The target is a DUF4304 domain-containing protein from Flavobacteriaceae, and the sequence here may be one domain of it. Its site combines a helical surface, rich in lysines and hydrophobic side chains, with tyrosine-bearing strands and loops.

Target: MNDQVIFNLEVNKLLKNKFKAENWSGVSPVFYKNDTSNLVKCIEIRKSVKQDNFYCYLSLYSNFKNSNAPKKLMDSNKQIFLVTLTPNKVTDTSYYWPLKENKAFNENQIHLLWEAITNHGEAFFNRFNNFPEPFLHIRPTDFKHGNVKLFNTYEVYNQFNYMNFLKEIYISLNEIDMATSFSKLAIETYRKKIEKNKLMTEKKYKKIIKAYLNFLDMP

Starting design, an 87-residue helical minibinder: MTLEKVFEKLFELVKNDPAGLIFFEDTVDVFNDDDSFDLKRKARELLAEAGIDKEDQKKLKKKHKKKFEKGMKELEEIAEEMEEELE

Predicted structure:
């Protein structure tokens, strides 16, 4: 039996009814909640393939046109925010939860995970309860000063998706001037990206590849 | 060729090398390419699956300091050249 299948069965055995009692849908490895018509909250709990550990992601997916939860929640084109749950906090860096060849230890890790979900995961998700209010302070010019973070805290890697998310917020509020400003920002960002791709010449590509081969000590 | 395709090829080169995966994440940051976010996340997941936490990553960068500094400088020069050519 696959180690990931065994881990999923154990998580479901210990946590599925706890998730259901808190109005989450789904089963390990993915639990989700649709609190609003525009966002889907998601908790992912996955056994690592090569090591005795697992990780837990908290994420949000945009759903402005339809509130139905997506069947495949790993679609990065719909994901807006992703953070990592640790025993003590939510963070934007990687973390793994150790497992061992010891059933009691592993069950305790899963119980500690549930405690972190209820203490830190719930606190993170509750920051979205007054959606879209948490985002209404962000101006288009903020993107000119660098990458705009979530809650001034968590890194958001796909800034283009973030710009479009903010555009959709202001469309939904019928704030046409602000929606237009974010739309123009997104278009400019996309045009600059297209021009940047044209600058990736074969010569530059070969230089990058050579830098990697040198890094890897390969001929 | 698009930056995304370049990074797909780079990811394939490093996917089994922990130091290489860290170097790849830094590469995506240097070129500031949003389309490669999924690959950057996959690199983080591979490091996590290998049991390489943030402290281990710091140790790997320190162990290979010369290679990281040399490689990053070369990539930064290319990225700067591209930004200058944009305007």
């Amino acid at each position: 039996m696959n180690d990931q299948v065994i881990f999923n069965l154990e998580v479901n055995k210990l946590l599925k009814n706890k998730f259901k009692a808190e109005n989450w849908s789904g089963v390990s490895p993915v639990f989700y909640k649709n609190d609003t018509s525009n966002l889907v909250k998601c908790i992912e709990i996955r056994k690592s393939v090569k090591q005795d550990n697992f990780y837990c992601y908290l994420s949000l997916y945009s759903n402005f046109k339809n509130s139905n939860a997506p069947k495949k929640l790993m679609d990065s084109n719909k994901q807006i925010f992703l953070v990592t749950l640790t025993p003590n906090k939510v963070t934007d860096t990687s973390y793994y939860w150790p497992l061992k060849e010891n059933k009691a230890f592993n069950e305790n890790q899963i119980h500690l995970l549930w405690e972190a979900i209820t203490n830190h995961g719930e606190a993170f998700f509750n920051r979205f309860n007054n959606f879209p209010e948490p985002f209404l302070h962000i101006r288009p010019t903020d993107f000119k000063h660098g990458n705009v973070k979530l809650f001034n805290t968590y890194e958001v890697y796909n800034q283009f998706n973030y710009m479009n998310f903010l555009k959709e917020i202001y469309i939904s509020l019928n704030e046409i001037d602000m929606a237009t400003s974010f739309s123009k920002l997104a278009i400019e960002t996309y045009r600059k990206k297209i021009e940047k791709n044209k600058l990736m010449t074969e010569k530059k590509y070969k230089k990058i590849i050579k830098a990697y081969l040198n890094f890897l000590d390969m001929p | 060729m698009t930056l995304e395709k370049v990074f797909e090829k780079l990811f394939e080169l490093v996917k089994n090398d922990p130091a290489g995966l860290i170097f790849f994440e830094d590469t995506v940051d240097v070129f500031n390419d949003d389309d490669s976010f999924d690959l950057k996340r996959k690199a983080r997941e591979l490091l996590a699956e290998a049991g390489i936490d943030k402290e281990d990553q710091k140790k790997l960068k320190k162990k290979h300091k010369k290679k990281f500094e040399k490689g990053m400088k070369e990539l930064e020069e290319i990225a700067e050249e591209m930004e200058e050519e944009l305007e």

Nothing here is measured in a lab: every structure and outcome comes from computational prediction.

## Step 1: Positions 42, 54 and 86

The edits are lysine 42 to glutamine, lysine 54 to glutamine and leucine 86 to methionine. Predicted binding goes up, and all three carry forward.

Binder position 42 has no stable contact either way, and 54 stays against target Thr93. At the binder's C-terminus, Met86 keeps leucine's contacts with target Glu195, Lys196 and Leu199 and adds Lys192. Its longer reach may help, but the edits cannot be credited separately.

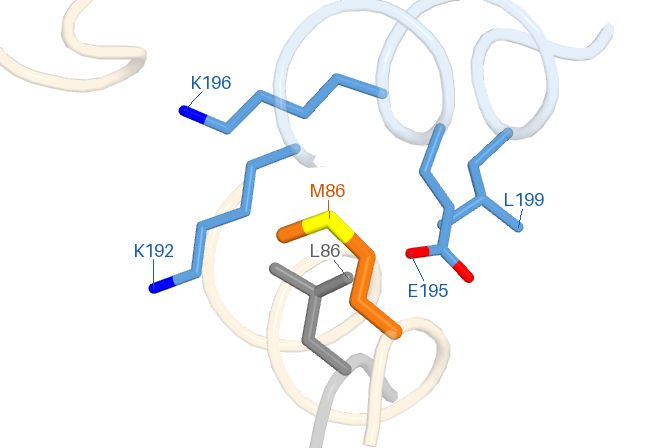
Leucine 86 to methionine beside target Lys192, Glu195, Lys196 and Leu199, with the old side chain gray, the new one orange and target residues blue. Throughout, dashed lines are the polar contacts of just the one model drawn; the text goes by what most predictions agree on, which may be fewer bonds.

## Step 2: Positions 6 and 44

With valine 6 to phenylalanine and arginine 44 to tyrosine in place, the binder is predicted to fall far below the best design so far. Neither is kept.

In helix 1, Phe6 trades target Met200 for Ile208 and Ile209. In helix 3, Tyr44 settles against target Tyr57, Thr93 and Ser94 but gives up arginine's salt bridge to Glu155 and hydrogen bond to the Asp92 backbone. Either edit could be responsible.

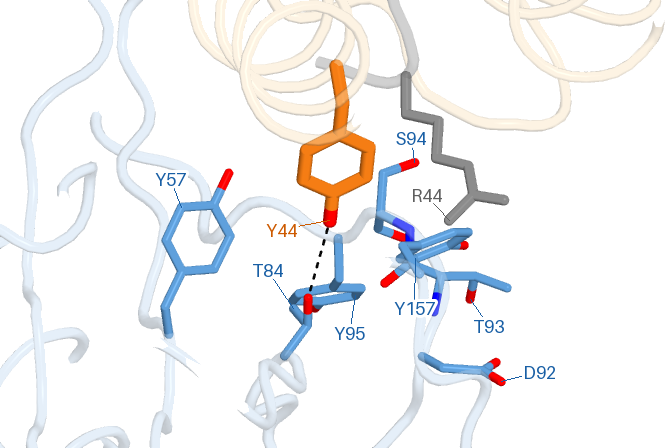
Arginine 44 to tyrosine, with target residues including Tyr57, Asp92, Thr93 and Ser94.

## Step 3: Position 44

Predicted binding with arginine 44 to tyrosine alone worsens, so arginine stays.

The binder's new ring rests on target Tyr57 and hydrogen-bonds to Ser94, again without the links to Glu155 and Asp92. A neutral aromatic seems a poor substitute for a cation here. The milder loss suggests that Phe6 adds to the damage in step 2.

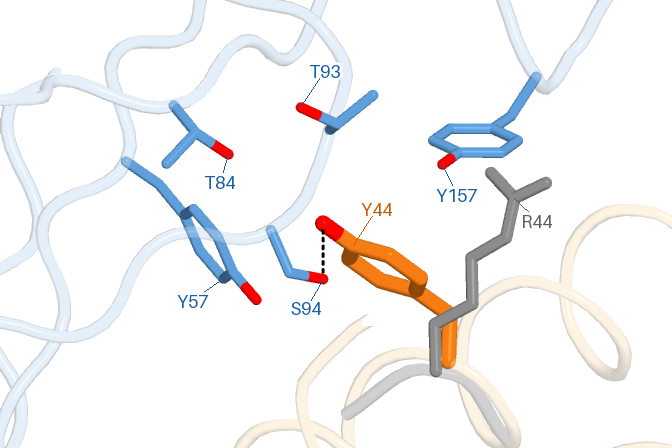
Arginine 44 to tyrosine near target Tyr57 and Ser94, with the old binder overlaid on the new pose.

## Step 4: Position 37

Think of phenylalanine 37 to methionine as an upgrade to predicted binding. It joins the best design so far.

Both side chains lie against target Tyr157. With methionine present, binder Arg41, a helical turn away, also reaches Tyr157 and Leu82. The slimmer, flexible side chain may give its neighbor room.

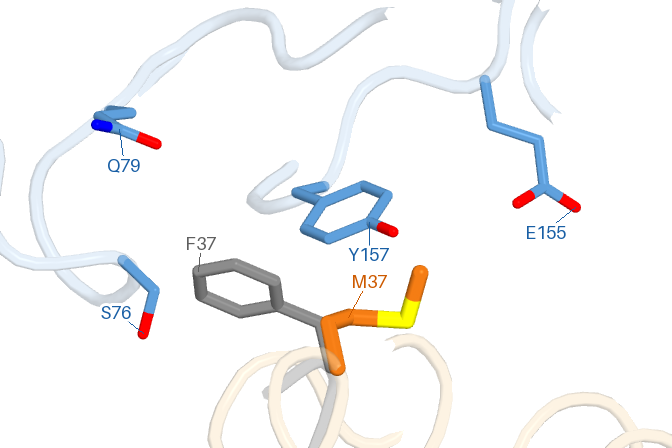
Phenylalanine 37 to methionine, with target Ser76, Gln79, Glu155 and Tyr157.

## Step 5: Positions 17 and 19

The calculations indicate that aspartate 17 to serine with alanine 19 to leucine strongly disfavors complex formation. Both are dropped.

Ser17, in a binder loop, only grazes target Leu216, where aspartate sits snugly. Leu19 meets target Phe215 as alanine does. Farther off, binder Asn32 and Asp34 lose hydrogen bonds to target Asn147 and Gln159. The local changes hardly explain so large a fall.

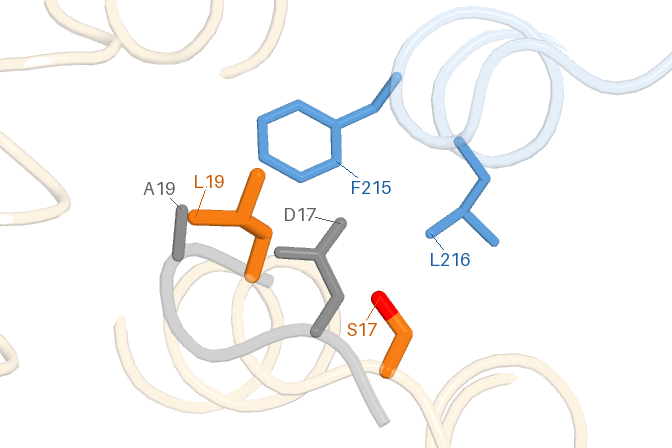
Aspartate 17 to serine and alanine 19 to leucine, beside target Phe215 and Leu216.

## Step 6: Positions 25 and 74

For glutamate 25 to isoleucine and glutamate 74 to methionine, predicted binding rises. Both carry forward.

Binder position 25 has no lasting target contact before or after. Position 74, in helix 4, stays against target Ala211, whose methyl group plausibly suits methionine better than a carboxylate. Ile25 could also contribute indirectly.

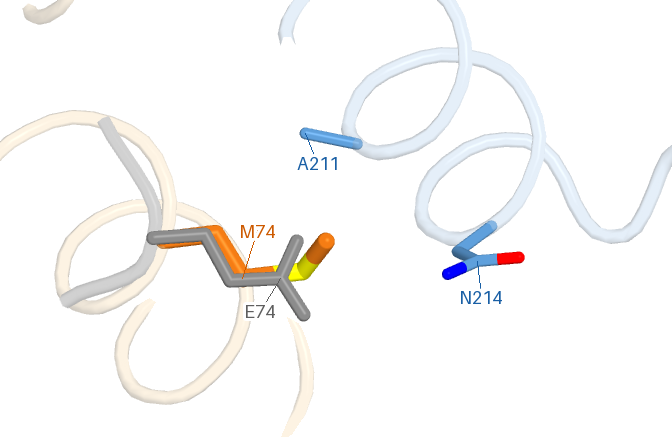
Glutamate 74 to methionine, beside target Ala211 and Asn214.

## Step 7: Positions 19, 30 and 50

With alanine 19 to leucine, valine 30 to leucine and alanine 50 to lysine, the binder appears in the prediction to roughly match the best design so far. None is adopted.

Leu19 keeps alanine's contact with target Phe215, while binder positions 30 and 50 still make no steady contact. The extra bulk finds no new partner, which may explain the flat result.

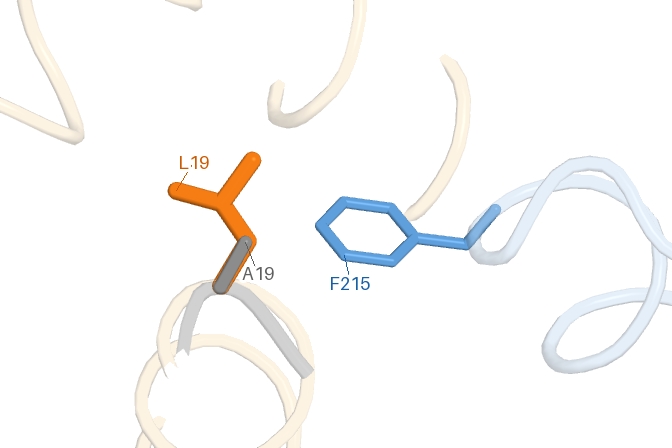
Alanine 19 to leucine, beside target Phe215.

## Step 8: Positions 31 and 35

Computed binding with phenylalanine 31 to lysine and aspartate 35 to glutamine worsens sharply, and the pair is discarded.

Binder Phe31 leans on target Ile208, and its backbone hydrogen-bonds to Lys196. Lys31 instead bonds to the backbone of target Phe143, while Gln35 loses aspartate's salt bridge to Lys193. A hydrophobic contact and a charge pair vanish together, so their shares are unknown.

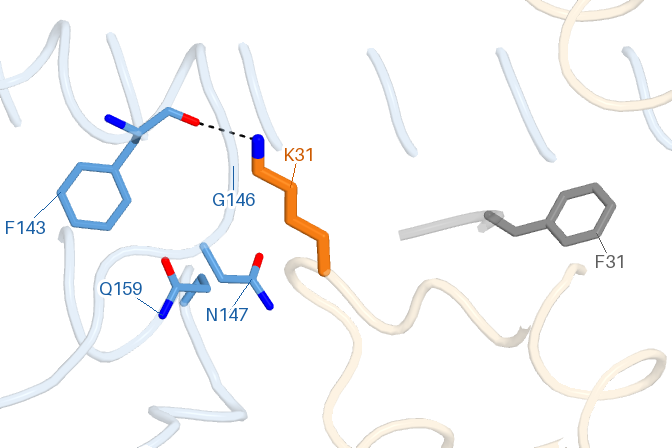
Phenylalanine 31 to lysine near target Phe143, Gly146, Asn147 and Gln159, with the old binder overlaid on the new pose.

## Step 9: Position 41

Think of arginine 41 to lysine as a major downgrade to predicted binding. Arginine remains.

Binder Arg41 lies against target Tyr57 and Tyr157. Lysine keeps Tyr57 but swaps Tyr157 for Leu82, and binder Glu45 loses its salt bridge to target Arg46. Charge alone seems insufficient, perhaps because arginine's flat guanidinium group fits aromatic rings better.

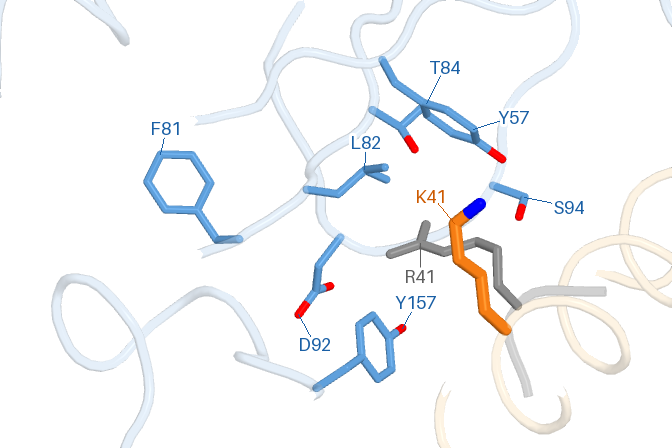
Arginine 41 to lysine, with target residues including Tyr57, Leu82 and Tyr157.

## Step 10: Positions 40 and 49

In the calculations, lysine 40 to arginine with glutamate 49 to arginine heavily disfavors the complex. Neither is retained.

Arg40 loses lysine's salt bridge to target Glu155 and only brushes Tyr157. Binder Glu49 hydrogen-bonds to target Ser48 and Tyr55, whereas Arg49 forms backbone bonds with Val49 and Lys50 instead. Disturbing either set of polar contacts could explain the drop.

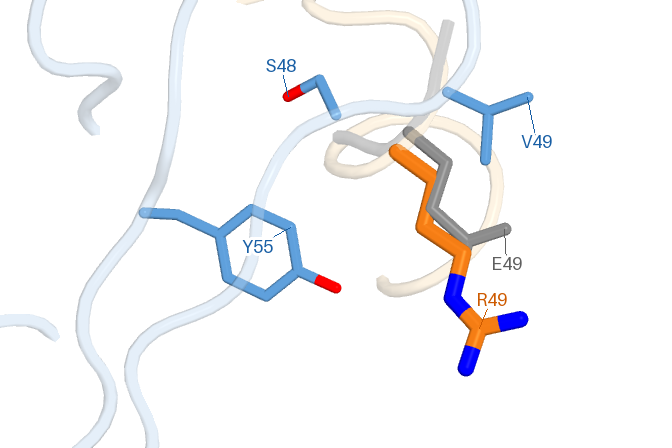
Glutamate 49 to arginine near target Ser48, Val49 and Tyr55, with the old binder overlaid on the new pose.

## Step 11: Position 44

For arginine 44 to glutamate, predicted binding goes down steeply. The edit is set aside.

Binder Glu44 makes only glancing contact with target Ser94, and target Glu155 loses its salt bridges to both position 44 and binder Lys40. Together with the tyrosine result, this suggests the acidic surroundings favor a positive charge.

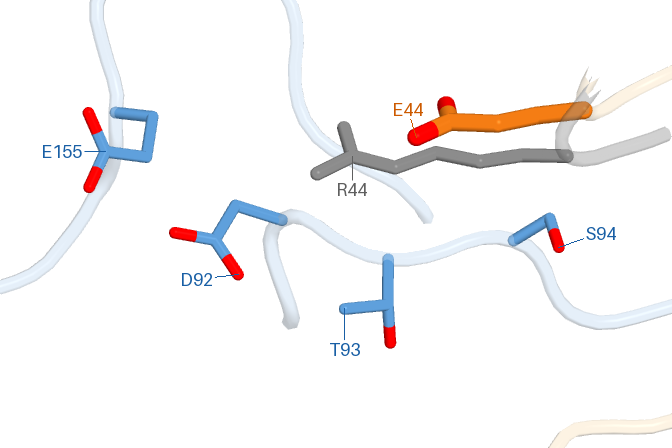
Arginine 44 to glutamate, with target Asp92, Thr93, Ser94 and Glu155.

## Step 12: Position 45

With glutamate 45 to leucine in place, the binder is expected to badly underperform the best design so far. Glutamate stays.

Binder Glu45 pairs with target Arg46, hydrogen-bonds to Tyr57 and has a backbone hydrogen bond with Tyr55. Leucine merely rests on Tyr57. Despite the aromatic rings, this spot seems to need a carboxylate's charge and hydrogen bonding.

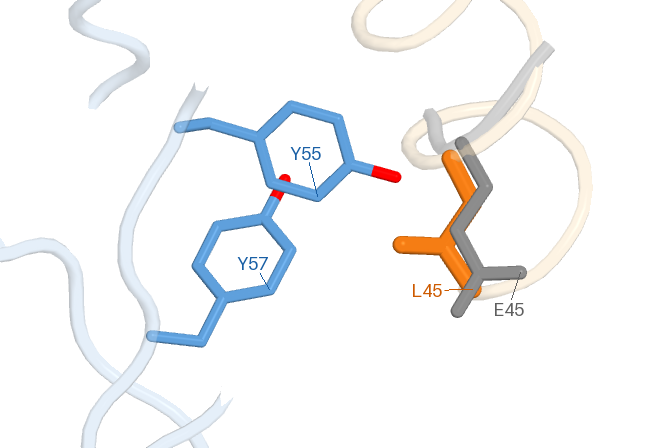
Glutamate 45 to leucine near target Tyr55 and Tyr57, with the old binder overlaid on the new pose.

## Step 13: Positions 17 and 30

Modelled binding with aspartate 17 to serine and valine 30 to leucine roughly holds. The best design so far is unchanged.

Binder Ser17 again loosens the contact with target Leu216, and position 30 remains without a steady partner. Ser17 and Leu19 have now each been tolerated, so the fall in step 5 may reflect their combination or the earlier sequence around them.

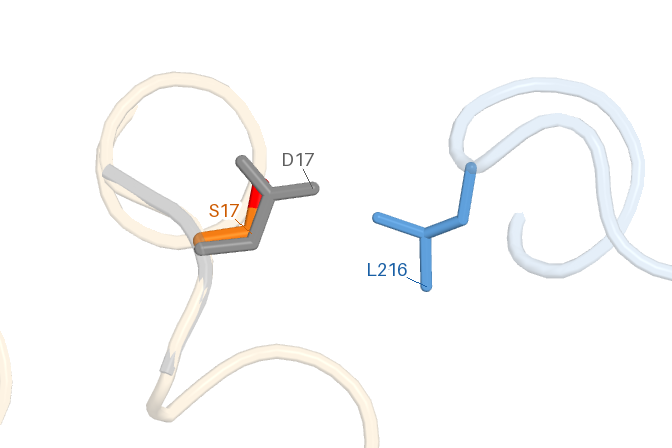
Aspartate 17 to serine, beside target Leu216.

## Step 14: Position 41

Think of arginine 41 to methionine as a large setback for predicted binding. It is not kept.

Binder Met41 still touches target Tyr57 and Tyr157, yet binder Glu45 loses its links to target Arg46 and Tyr55. Reaching both rings seems insufficient, and arginine may also help position Glu45.

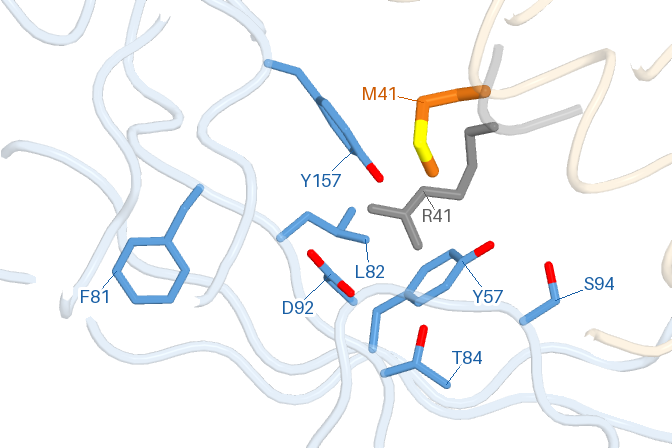
Arginine 41 to methionine, with target residues including Tyr57 and Tyr157.

## Step 15: Position 41

The calculations indicate that arginine 41 to histidine strongly disfavors binding. Arginine stays.

Binder His41 keeps both target tyrosines and adds a hydrogen bond to Tyr57. But the salt bridge from binder Glu45 to target Arg46 breaks, as with lysine and methionine. Arginine's combination of length, flatness and charge probably supports this network.

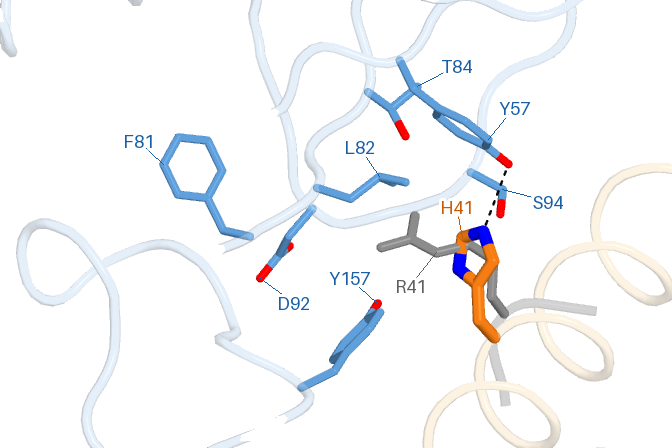
Arginine 41 to histidine, with target residues including Tyr57 and Tyr157.

## Step 16: Positions 54 and 74

For glutamine 54 to lysine and methionine 74 to glutamate, both returns to starting residues, predicted binding falls a long way. Neither carries forward.

Binder position 54 still touches target Thr93, and 74 still touches Ala211, so the contacts do not explain the loss. At least one of these positions appears to prefer its uncharged residue.

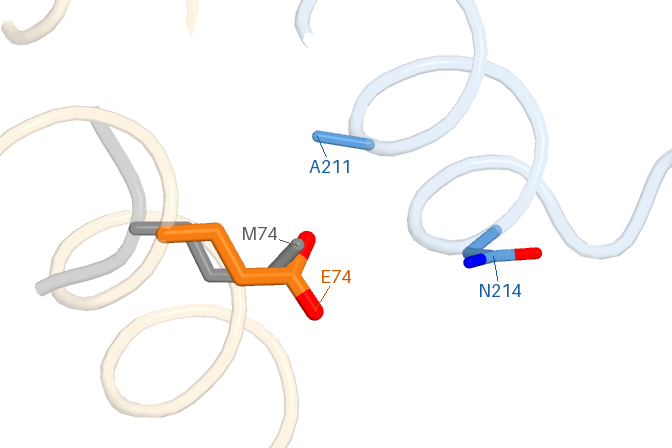
Methionine 74 to glutamate, beside target Ala211 and Asn214.

## What the target wants

The best design overall comes from step 6 and carries Ile25, Met37, Gln42, Gln54, Met74 and Met86. Its interface is confidently modelled, and it is predicted to bind far better than the start.

Final design: MTLEKVFEKLFELVKNDPAGLIFFIDTVDVFNDDDSMDLKRQARELLAEAGIDQEDQKKLKKKHKKKFEKGMKMLEEIAEEMEEEME

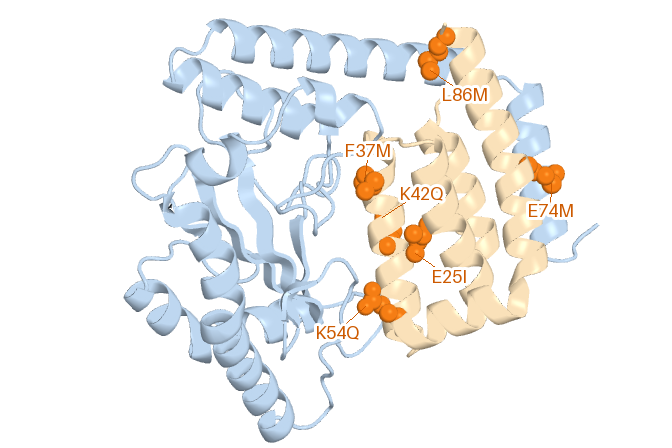
The final complex, with the target pale blue, the binder pale orange and side chains that differ from the start as orange spheres.

The predictions most clearly favor a charged network on binder helix 3: Arg41 against target Tyr57 and Tyr157, Arg44 paired with Glu155, and Glu45 linking Arg46 and Tyr57. Flexible Met37 is preferred to phenylalanine beside Tyr157. Binder Lys40, Glu49, Phe31 and Asp35 also look worth keeping, though they are tested only in pairs.

On the target's helical surface, the modelled interface uses hydrophobic binder residues, including Val6, Leu10, Phe23, Ile78 and Met82, to cover Met200, Ile208, Tyr212 and Phe215. Most of these go untested. Binder Gln54, Met74 and Met86 are favored, but only as parts of combined edits.

The predictions argue against replacing binder Arg41, even with lysine, and against removing or reversing the charge at 44 or trading Glu45 for a hydrophobe. Extra bulk at 19, 30 or 50 shows no predicted benefit.